Refining a minibinder against a DUF721 domain-containing protein

An isoleucine on one of the target's helices touches three separate helices of the starting binder. The target is a DUF721 domain-containing protein from candidate-phyla bacteria, and the binder is an 89-residue helical miniprotein. Every structure here is a model, and every gain, loss or tie is a computed estimate, not a measurement.

Target sequence: MWDSIQNLLPKAAGKYNFAKALKAIEICKQYKKIAGETLPPAAAESTFPKSYKDAVLTLGALNSAWAQQLQMNKHRIHRALAEKFGSRAIKKIKIEITENMPGEHHAENTEI

Starting binder: PSPADRRRVAEIRRLFRELERLAASVLESDDTARTVAAMIAAAARIFELESQLPPPLQDAVRRRRRRLSERYGHLDFVLDVGYRAYLSQ

The predicted pose of the binder on its target:
């Protein structure tokens, strides 16, 4: 993988830094898969992986009802992620209520 | 703004559009590693061009990057790695 990808990166982007960025994205992708398998079908429209940093996965929910659904399923989600990425990958799941899904309500700006 | 600054801004805008397009699709992509690599490269190139702009334009670029990061929180490590790659050049 690294050898075939290295040519796409700036020379100074090290294997370690690339691997960390890739891992963060893969954890977010895996959350979406788990949500589709274990939560009501509307989960893809109402919750999302907000960020992953310092072994903390932050999940966004569009309202308090979805935040409660995530809270009720927190241990199942954590276990499923640990099975794929190891028990040290996620030390905490945070759940935040967020007004919009990623990319929604983009206000057009003419600066840059 | 000089003709060179206008060219840099045009390229920065193109790179942000590419980065936004990739951000919108990366969590569903079949080739995640290649997509992440493309995003890091775009981010690093934006930092490089931004560094050559006068301060008011640098501020505008930072505001655009902030808005992107707010819309796509899953990009935080990508943008950080792009910045670190730019610094190490």
């Amino acid at each position: 993988m690294w050898d075939s990808i290295q040519n796409l990166l700036p020379k100074a982007a090290g294997k370690y830094n690339f691997a960390k960025a890739l891992k963060a994205i893969e954890i977010c992708k895996q959350y979406k898969k788990i949500a589709g398998e274990t939560l009501p079908p509307a989960a893809a429209e109402s919750t999302f992986p907000k960020s992953y940093k310092d072994a903390v996965l932050t999940l966004g929910a569009l309202n308090s009802a979805w935040a409660q659904q995530l809270q009720m399923n927190k241990h199942r989600i954590h276990r499923a992620l640990a099975e794929k990425f190891g028990s040290r990958a996620i030390k905490k799941i945070k759940i935040e209520i967020t007004e919009n899904m990623p990319g929604e309500h983009h206000a057009e700006n003419t600066e840059i | 703004p000089s003709p060179a600054d206008r060219r840099r801004v045009a390229e920065i805008r193109r790179l942000f559009r590419e980065l936004e397009r990739l951000a919108a699709s990366v969590l569903e992509s079949d080739d995640t590693a290649r997509t992440v690599a493309a995003m890091i490269a775009a981010a690093a190139r934006i930092f490089e061009l931004e560094s050559q702009l006068p301060p008011p334009l640098q501020d505008a670029v930072r505001r655009r990057r902030r808005r992107l990061s707010e819309r796509y929180g899953h990009l935080d490590f990508v943008l950080d790695v792009g910045y670190r790659a730019y610094l190490s050049q």

That isoleucine is target I25. Binder helix 2 lies along the neighbouring hydrophobic surface, the loop before it meets target K29 and K32, helix 4 passes target A21 and A24, and helices 1 and 3 meet the target's C-terminal tail. Each round is compared with the parent, the best design so far. Residues belong to the binder unless marked as the target's.

Round 1. The A38E/E70R variant is predicted to bind about as tightly as the parent. Neither position, in helices 2 and 3 respectively, holds a steady target contact before or after, so the altered charges have no obvious partner. The starting design remains the parent.

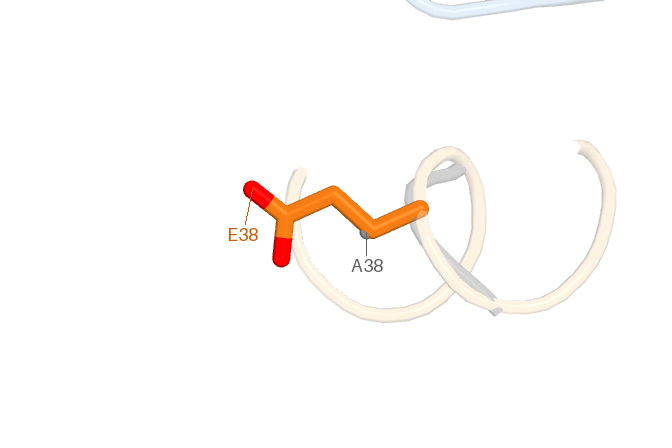
A38E, with no target residue near enough to draw; close-ups show old side chains in gray, new ones in orange and target residues in blue. In every panel, a dashed line is a polar contact in that particular model; the text follows the consensus of the predictions, so the two can differ.

Round 2. Checked in silico, E70R/S88A looks like a wash. R70 again finds no partner, and position 88 in helix 4 only grazes target A12, with or without its hydroxyl. Neither substitution is kept.

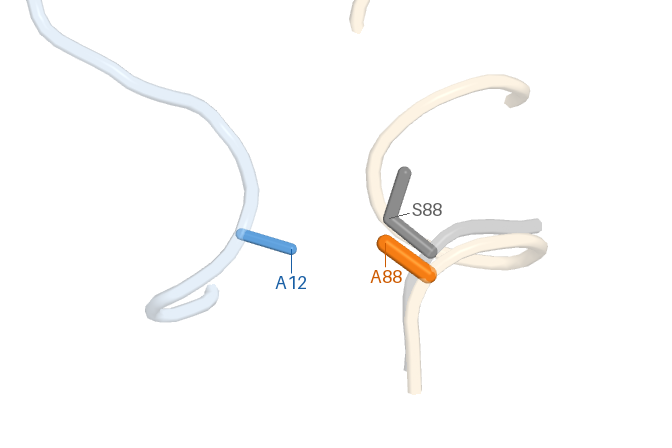
S88A beside target A12.

Round 3. For P1M/H74Y/F77P, predicted affinity is higher than the parent's. Position 1 makes no steady contact either way. In helix 4, H74 packs on target I25, whereas Y74 rests on target P102 and forms a backbone-to-backbone hydrogen bond with target K50, in a strand. F77 spreads over target K20, A21, A24 and Y52, while P77 touches only A24. V78 takes up packing on target I25 as V26 lets go. The smaller residue may let the helix settle against the strand, although no substitution is tested alone. This variant becomes the parent.

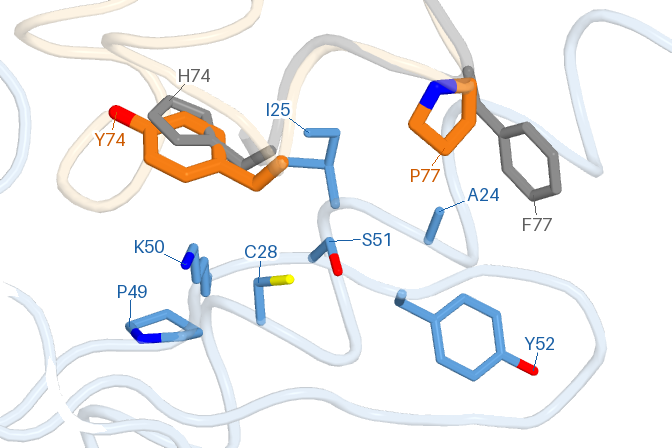
H74Y and F77P with target A24, I25, C28 and P49 to Y52.

Round 4. With L27V/Y74W/A85I applied, modelled binding is greatly reduced. In the loop, L27 reaches target C28, K29, K32 and P49, but the shorter valine keeps only the lysines, and the salt bridge from E28 to target K32 disappears. W74 moves onto target I25 and C28, leaving P102, and the backbone bond to target K50 passes to G73. I85 adds target L9 to the contacts of A85. Disruption around target C28 is a plausible cause, and the parent stays.

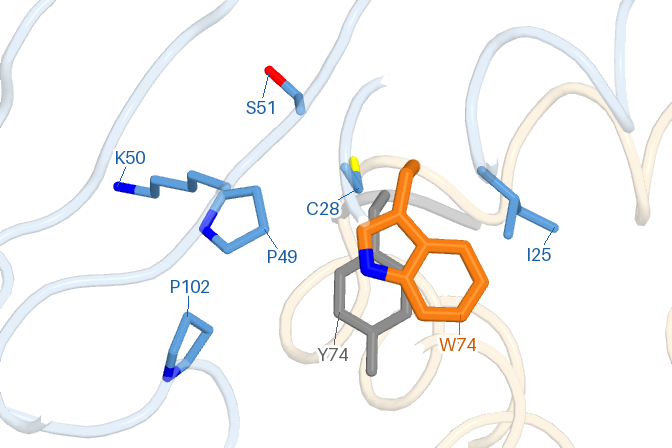
Y74W with target I25, C28, P49, K50, S51 and P102.

Round 5. The R34W/P77F/A85L variant is expected to bind less tightly than the parent. W34 in helix 2 covers target I5 and L8, as the arginine does, and L85 keeps target P10 but loses A13. The restored F77 regains target K20 and A21, yet V36 loses target L22 and I25. Bulk at the edges may be unseating the hydrophobic centre. All three substitutions are dropped.

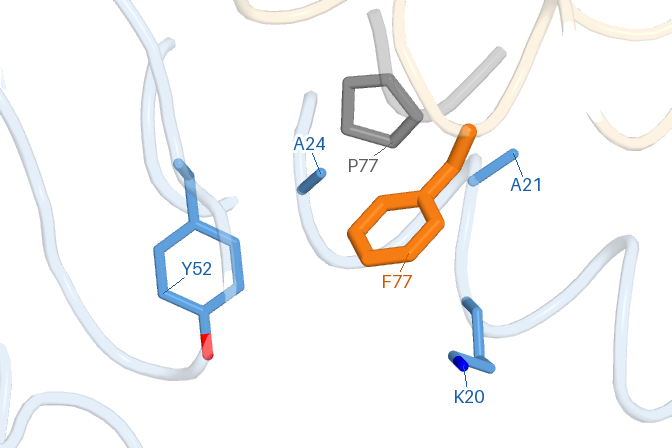
P77F with target K20, A21, A24 and Y52.

Round 6. In the calculation, S29V/S88P makes little difference. Loop position 29 hydrogen-bonds to target K29 through its backbone, which valine supplies as well as serine. P88 gives up a faint touch on target A12, and R71 gains a bond to the backbone of target G103. The parent is unchanged.

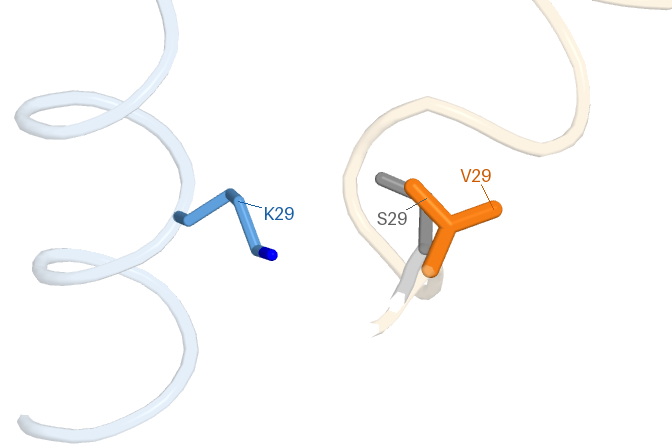
S29V beside target K29.

Round 7. For V9L/L27Q/Y72L, computed affinity is lower. L9 in helix 1 loses the valine's contact with target I112, and L72, in the loop after helix 3, keeps target P102 but not G103. Like the earlier valine, Q27 loses target C28 and P49, and the E28 salt bridge goes too. A polar amide probably suits that nonpolar patch poorly, though the other substitutions may contribute. None is kept.

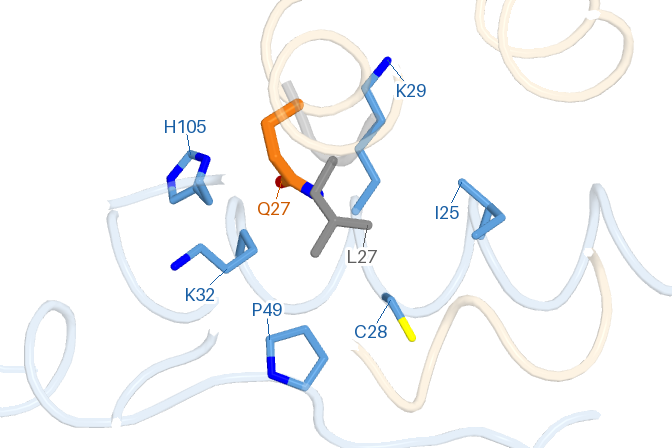
L27Q with target I25, C28, K29, K32, P49 and H105.

Round 8. With V26Q/V81K in place, predicted binding falls sharply. Q26, at the end of helix 1, packs on target I25, which the valine only brushes. K81 in helix 4 still touches target N17 but brings a positive charge close to target K20. Repulsion is a likely contributor, and I40 and Y74 also lose target P10 and P102, respectively. The parent stays.

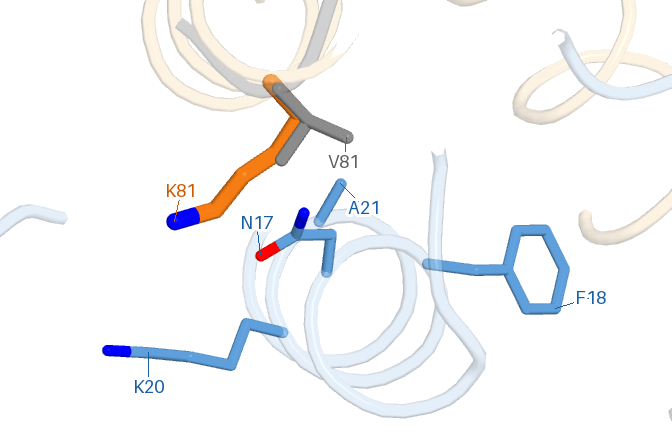
V81K with target N17, F18, K20 and A21.

Round 9. The G73P/L75V variant is predicted to bind more tightly than the parent. At the start of helix 4, G73 hardly touches the target, whereas P73 packs on target K50. V75 adds a light touch on target I25, and R71 gains a backbone-to-backbone bond with target G103, although L27 loses target P49. Proline restricts the backbone and fits well at a helix start, so it may steady the neighbouring Y74 bond. The pair is carried forward together as the new parent.

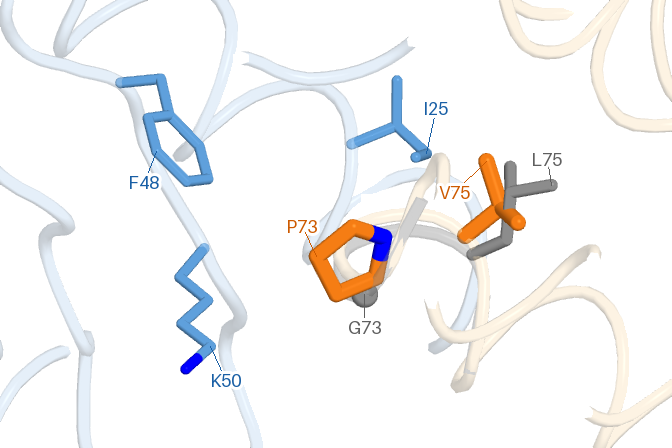
G73P and L75V with target I25, F48 and K50.

Round 10. Modelled together, V9L/S29H look neutral. L9 loosens the contact with target I112, while V61 picks that residue up. H29 keeps the backbone bond to target K29, again suggesting that this side chain matters little. Neither is kept.

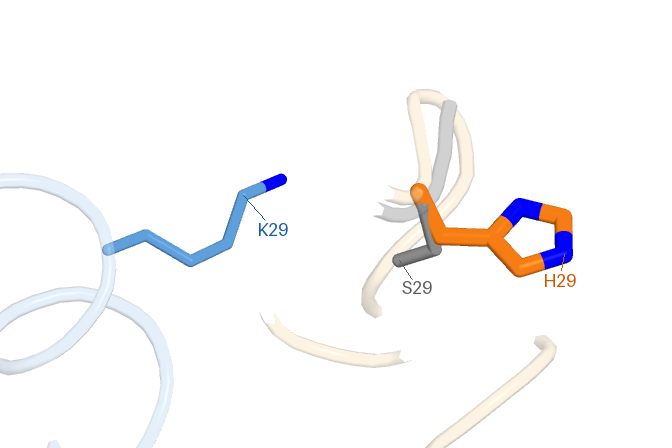
S29H beside target K29.

Round 11. For A41G/R63Q/A85L, estimated affinity is similar to the parent's. G41 in helix 2 loses faint contacts with target L8 and P10, and L85 shifts from target P10 and A13 to L9. Q63 in helix 3 gives up the salt bridge to target E111, perhaps cheaply because exposed charges on a tail are well solvated anyway. The parent stays.

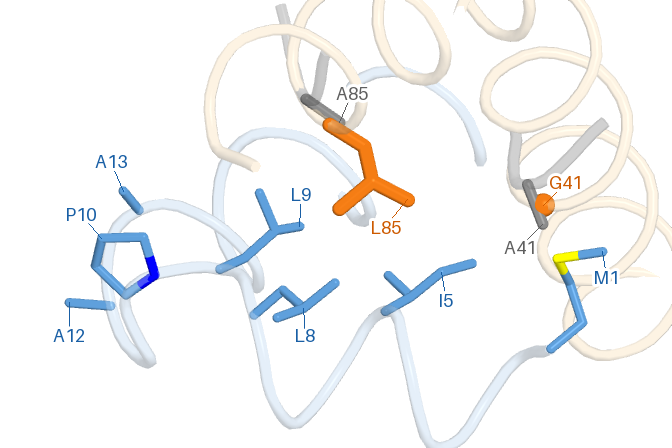
A41G and A85L with target M1, I5, L8, L9, P10, A12 and A13.

Round 12. With V36E/P77S/A85R applied, binding is expected to be much weaker. V36 sits against target F18, L22 and I25. E36 loses F18 and places a carboxylate among nonpolar side chains, where its hydrogen bond to the backbone of target L22 is unlikely to repay the loss of water. S77 loosens from target A24, and R85 leaves target P10 and A13. The charge at 36 is the leading suspect, and the variant is discarded.

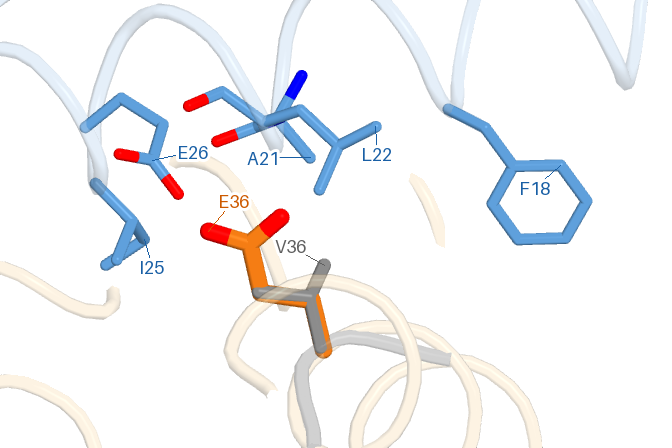
V36E with target F18, A21, L22, I25 and E26.

Round 13. The A33F/Y74W/V78Y variant is predicted to bind far less tightly than the parent. F33 in helix 2 trades target M1 and I5 for F18, keeping L22. W74 retains the tyrosine's contacts this time and adds target I25. Y78 packs on target A21 and I25 and hydrogen-bonds to their backbones, while V36 loses target I25. Three large rings probably crowd the surface despite the new bonds. None is kept.

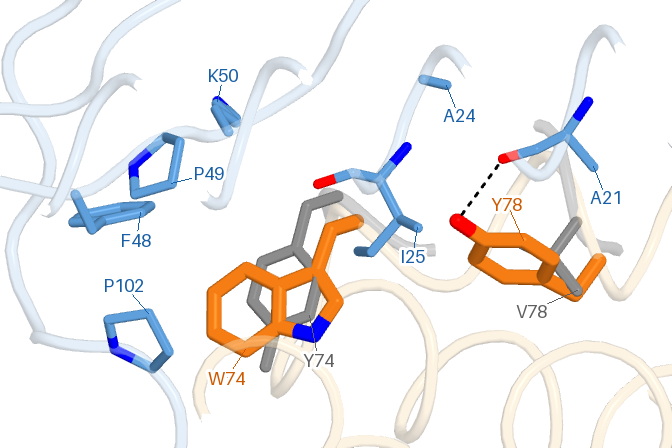
Y74W and V78Y with target A21, A24, I25, F48, P49, K50 and P102.

Round 14. In silico, V75W/V78L comes out about even. W75 makes no steady contact, hinting that the valine's light touch is worth little. L78 keeps target I25 and adds A21, while I40 loses target P10. Modest aliphatic growth seems tolerated at 78, but the parent stays.

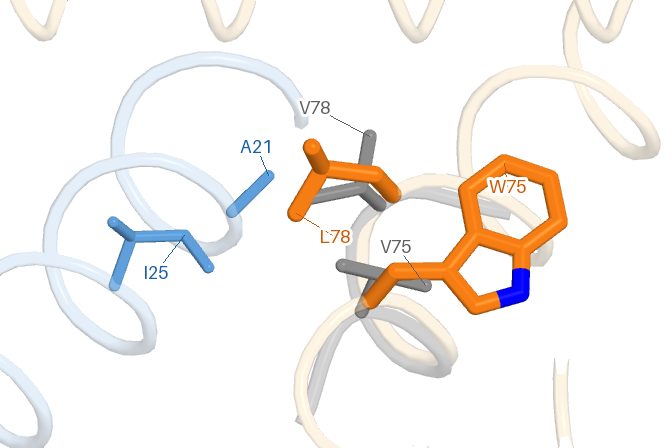
V75W and V78L with target A21 and I25.

Round 15. For P77E/A85L, predicted affinity is about the same. E77 keeps target A24 and reaches K53 without forming a salt bridge, so proline is evidently not essential here. L85 moves to target L8 and L9, while A33 loses target I5 and R34 loses target I5 and L8. The exchange may simply balance out, and it is not kept.

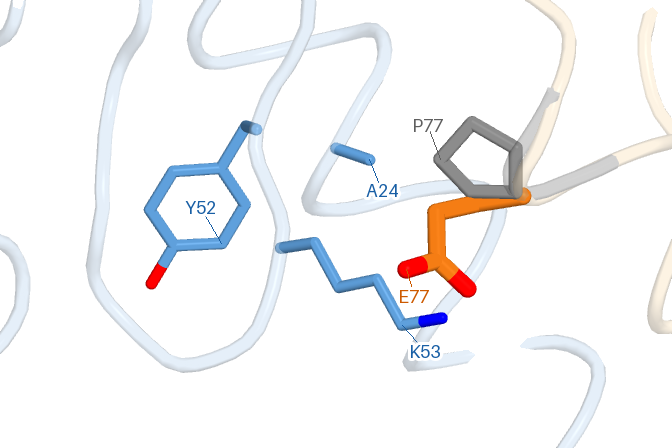
P77E with target A24, Y52 and K53.

Round 16. With L27D/R64M/R71G applied, computed binding drops steeply. D27 forms a salt bridge with target K32, but E28 loses its own, and the leucine's packing on target C28 and K29 vanishes. In helix 3, M64 packs on target E111 and I112 without the arginine's hydrogen bond. G71 keeps the backbone bond to target G103 but loses packing on G103 and H105. Every tested replacement of L27 loses target C28 and fares worse, though always alongside other changes. The parent stays.

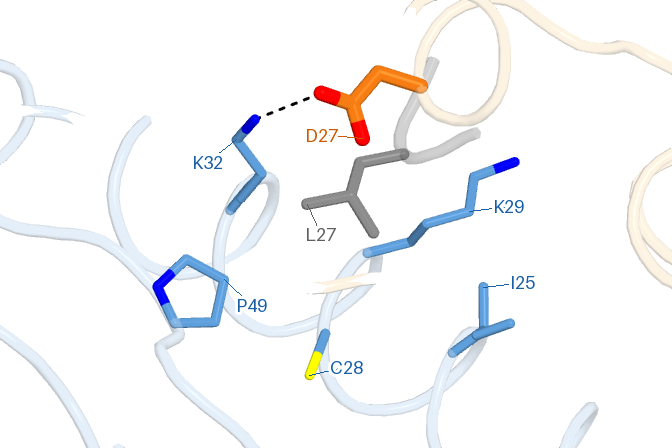
L27D with target I25, C28, K29, K32 and P49.

Round 17. The T32I/P77E variant is expected to bind about as tightly as the parent. I32 in helix 2 keeps target L22, I25 and K29 but loses E26 and the threonine's hydrogen bond to K29. Added hydrophobicity may offset that loss. E77 again touches target A24 and K53, and neither substitution is kept.

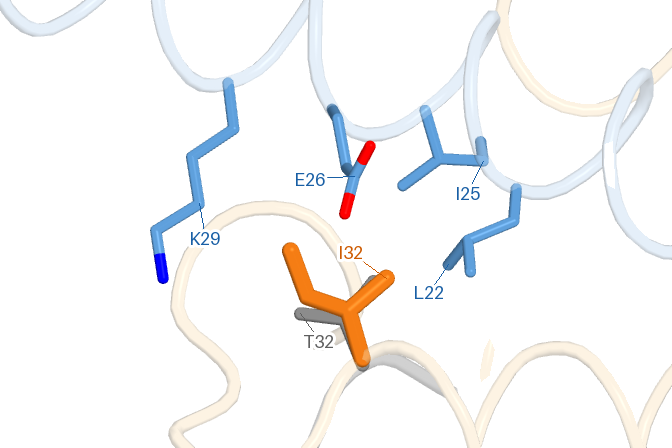
T32I with target L22, I25, E26 and K29.

The best design is the round 9 variant, which carries P1M/G73P/H74Y/L75V/F77P. It is predicted to bind far better than the start, with a confidently modelled interface.

Final binder: MSPADRRRVAEIRRLFRELERLAASVLESDDTARTVAAMIAAAARIFELESQLPPPLQDAVRRRRRRLSERYPYVDPVLDVGYRAYLSQ

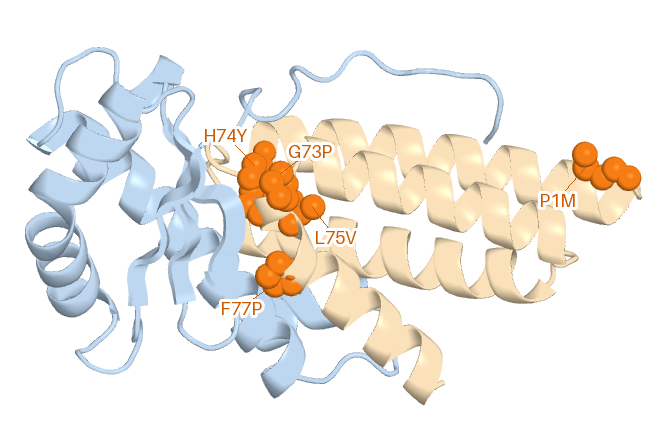
The final complex, with the target in pale blue, the binder in pale orange and side chains that differ from the start as orange spheres.

The predictions favor a compact nonpolar face on helix 2, with A33, V36, A37 and I40 covering target I5, L8, L9, P10, F18, L22 and I25. They favor leucine at 27 against target C28, with E28 beside it pairing with target K32. On helix 4 they favor P73 and Y74 against target K50, a residue less bulky than phenylalanine at 77, and aliphatic side chains at 78 and 81. R64 and R71 hold the target's tail, while positions 29, 38, 70, 75 and 88 appear tolerant.

Since substitutions come in groups, the warnings are inferences. The models argue against charge at 36, positive charge at 81 near target K20, shorter or polar residues at 27, tryptophan at 74, and large rings added together at 33 and 78.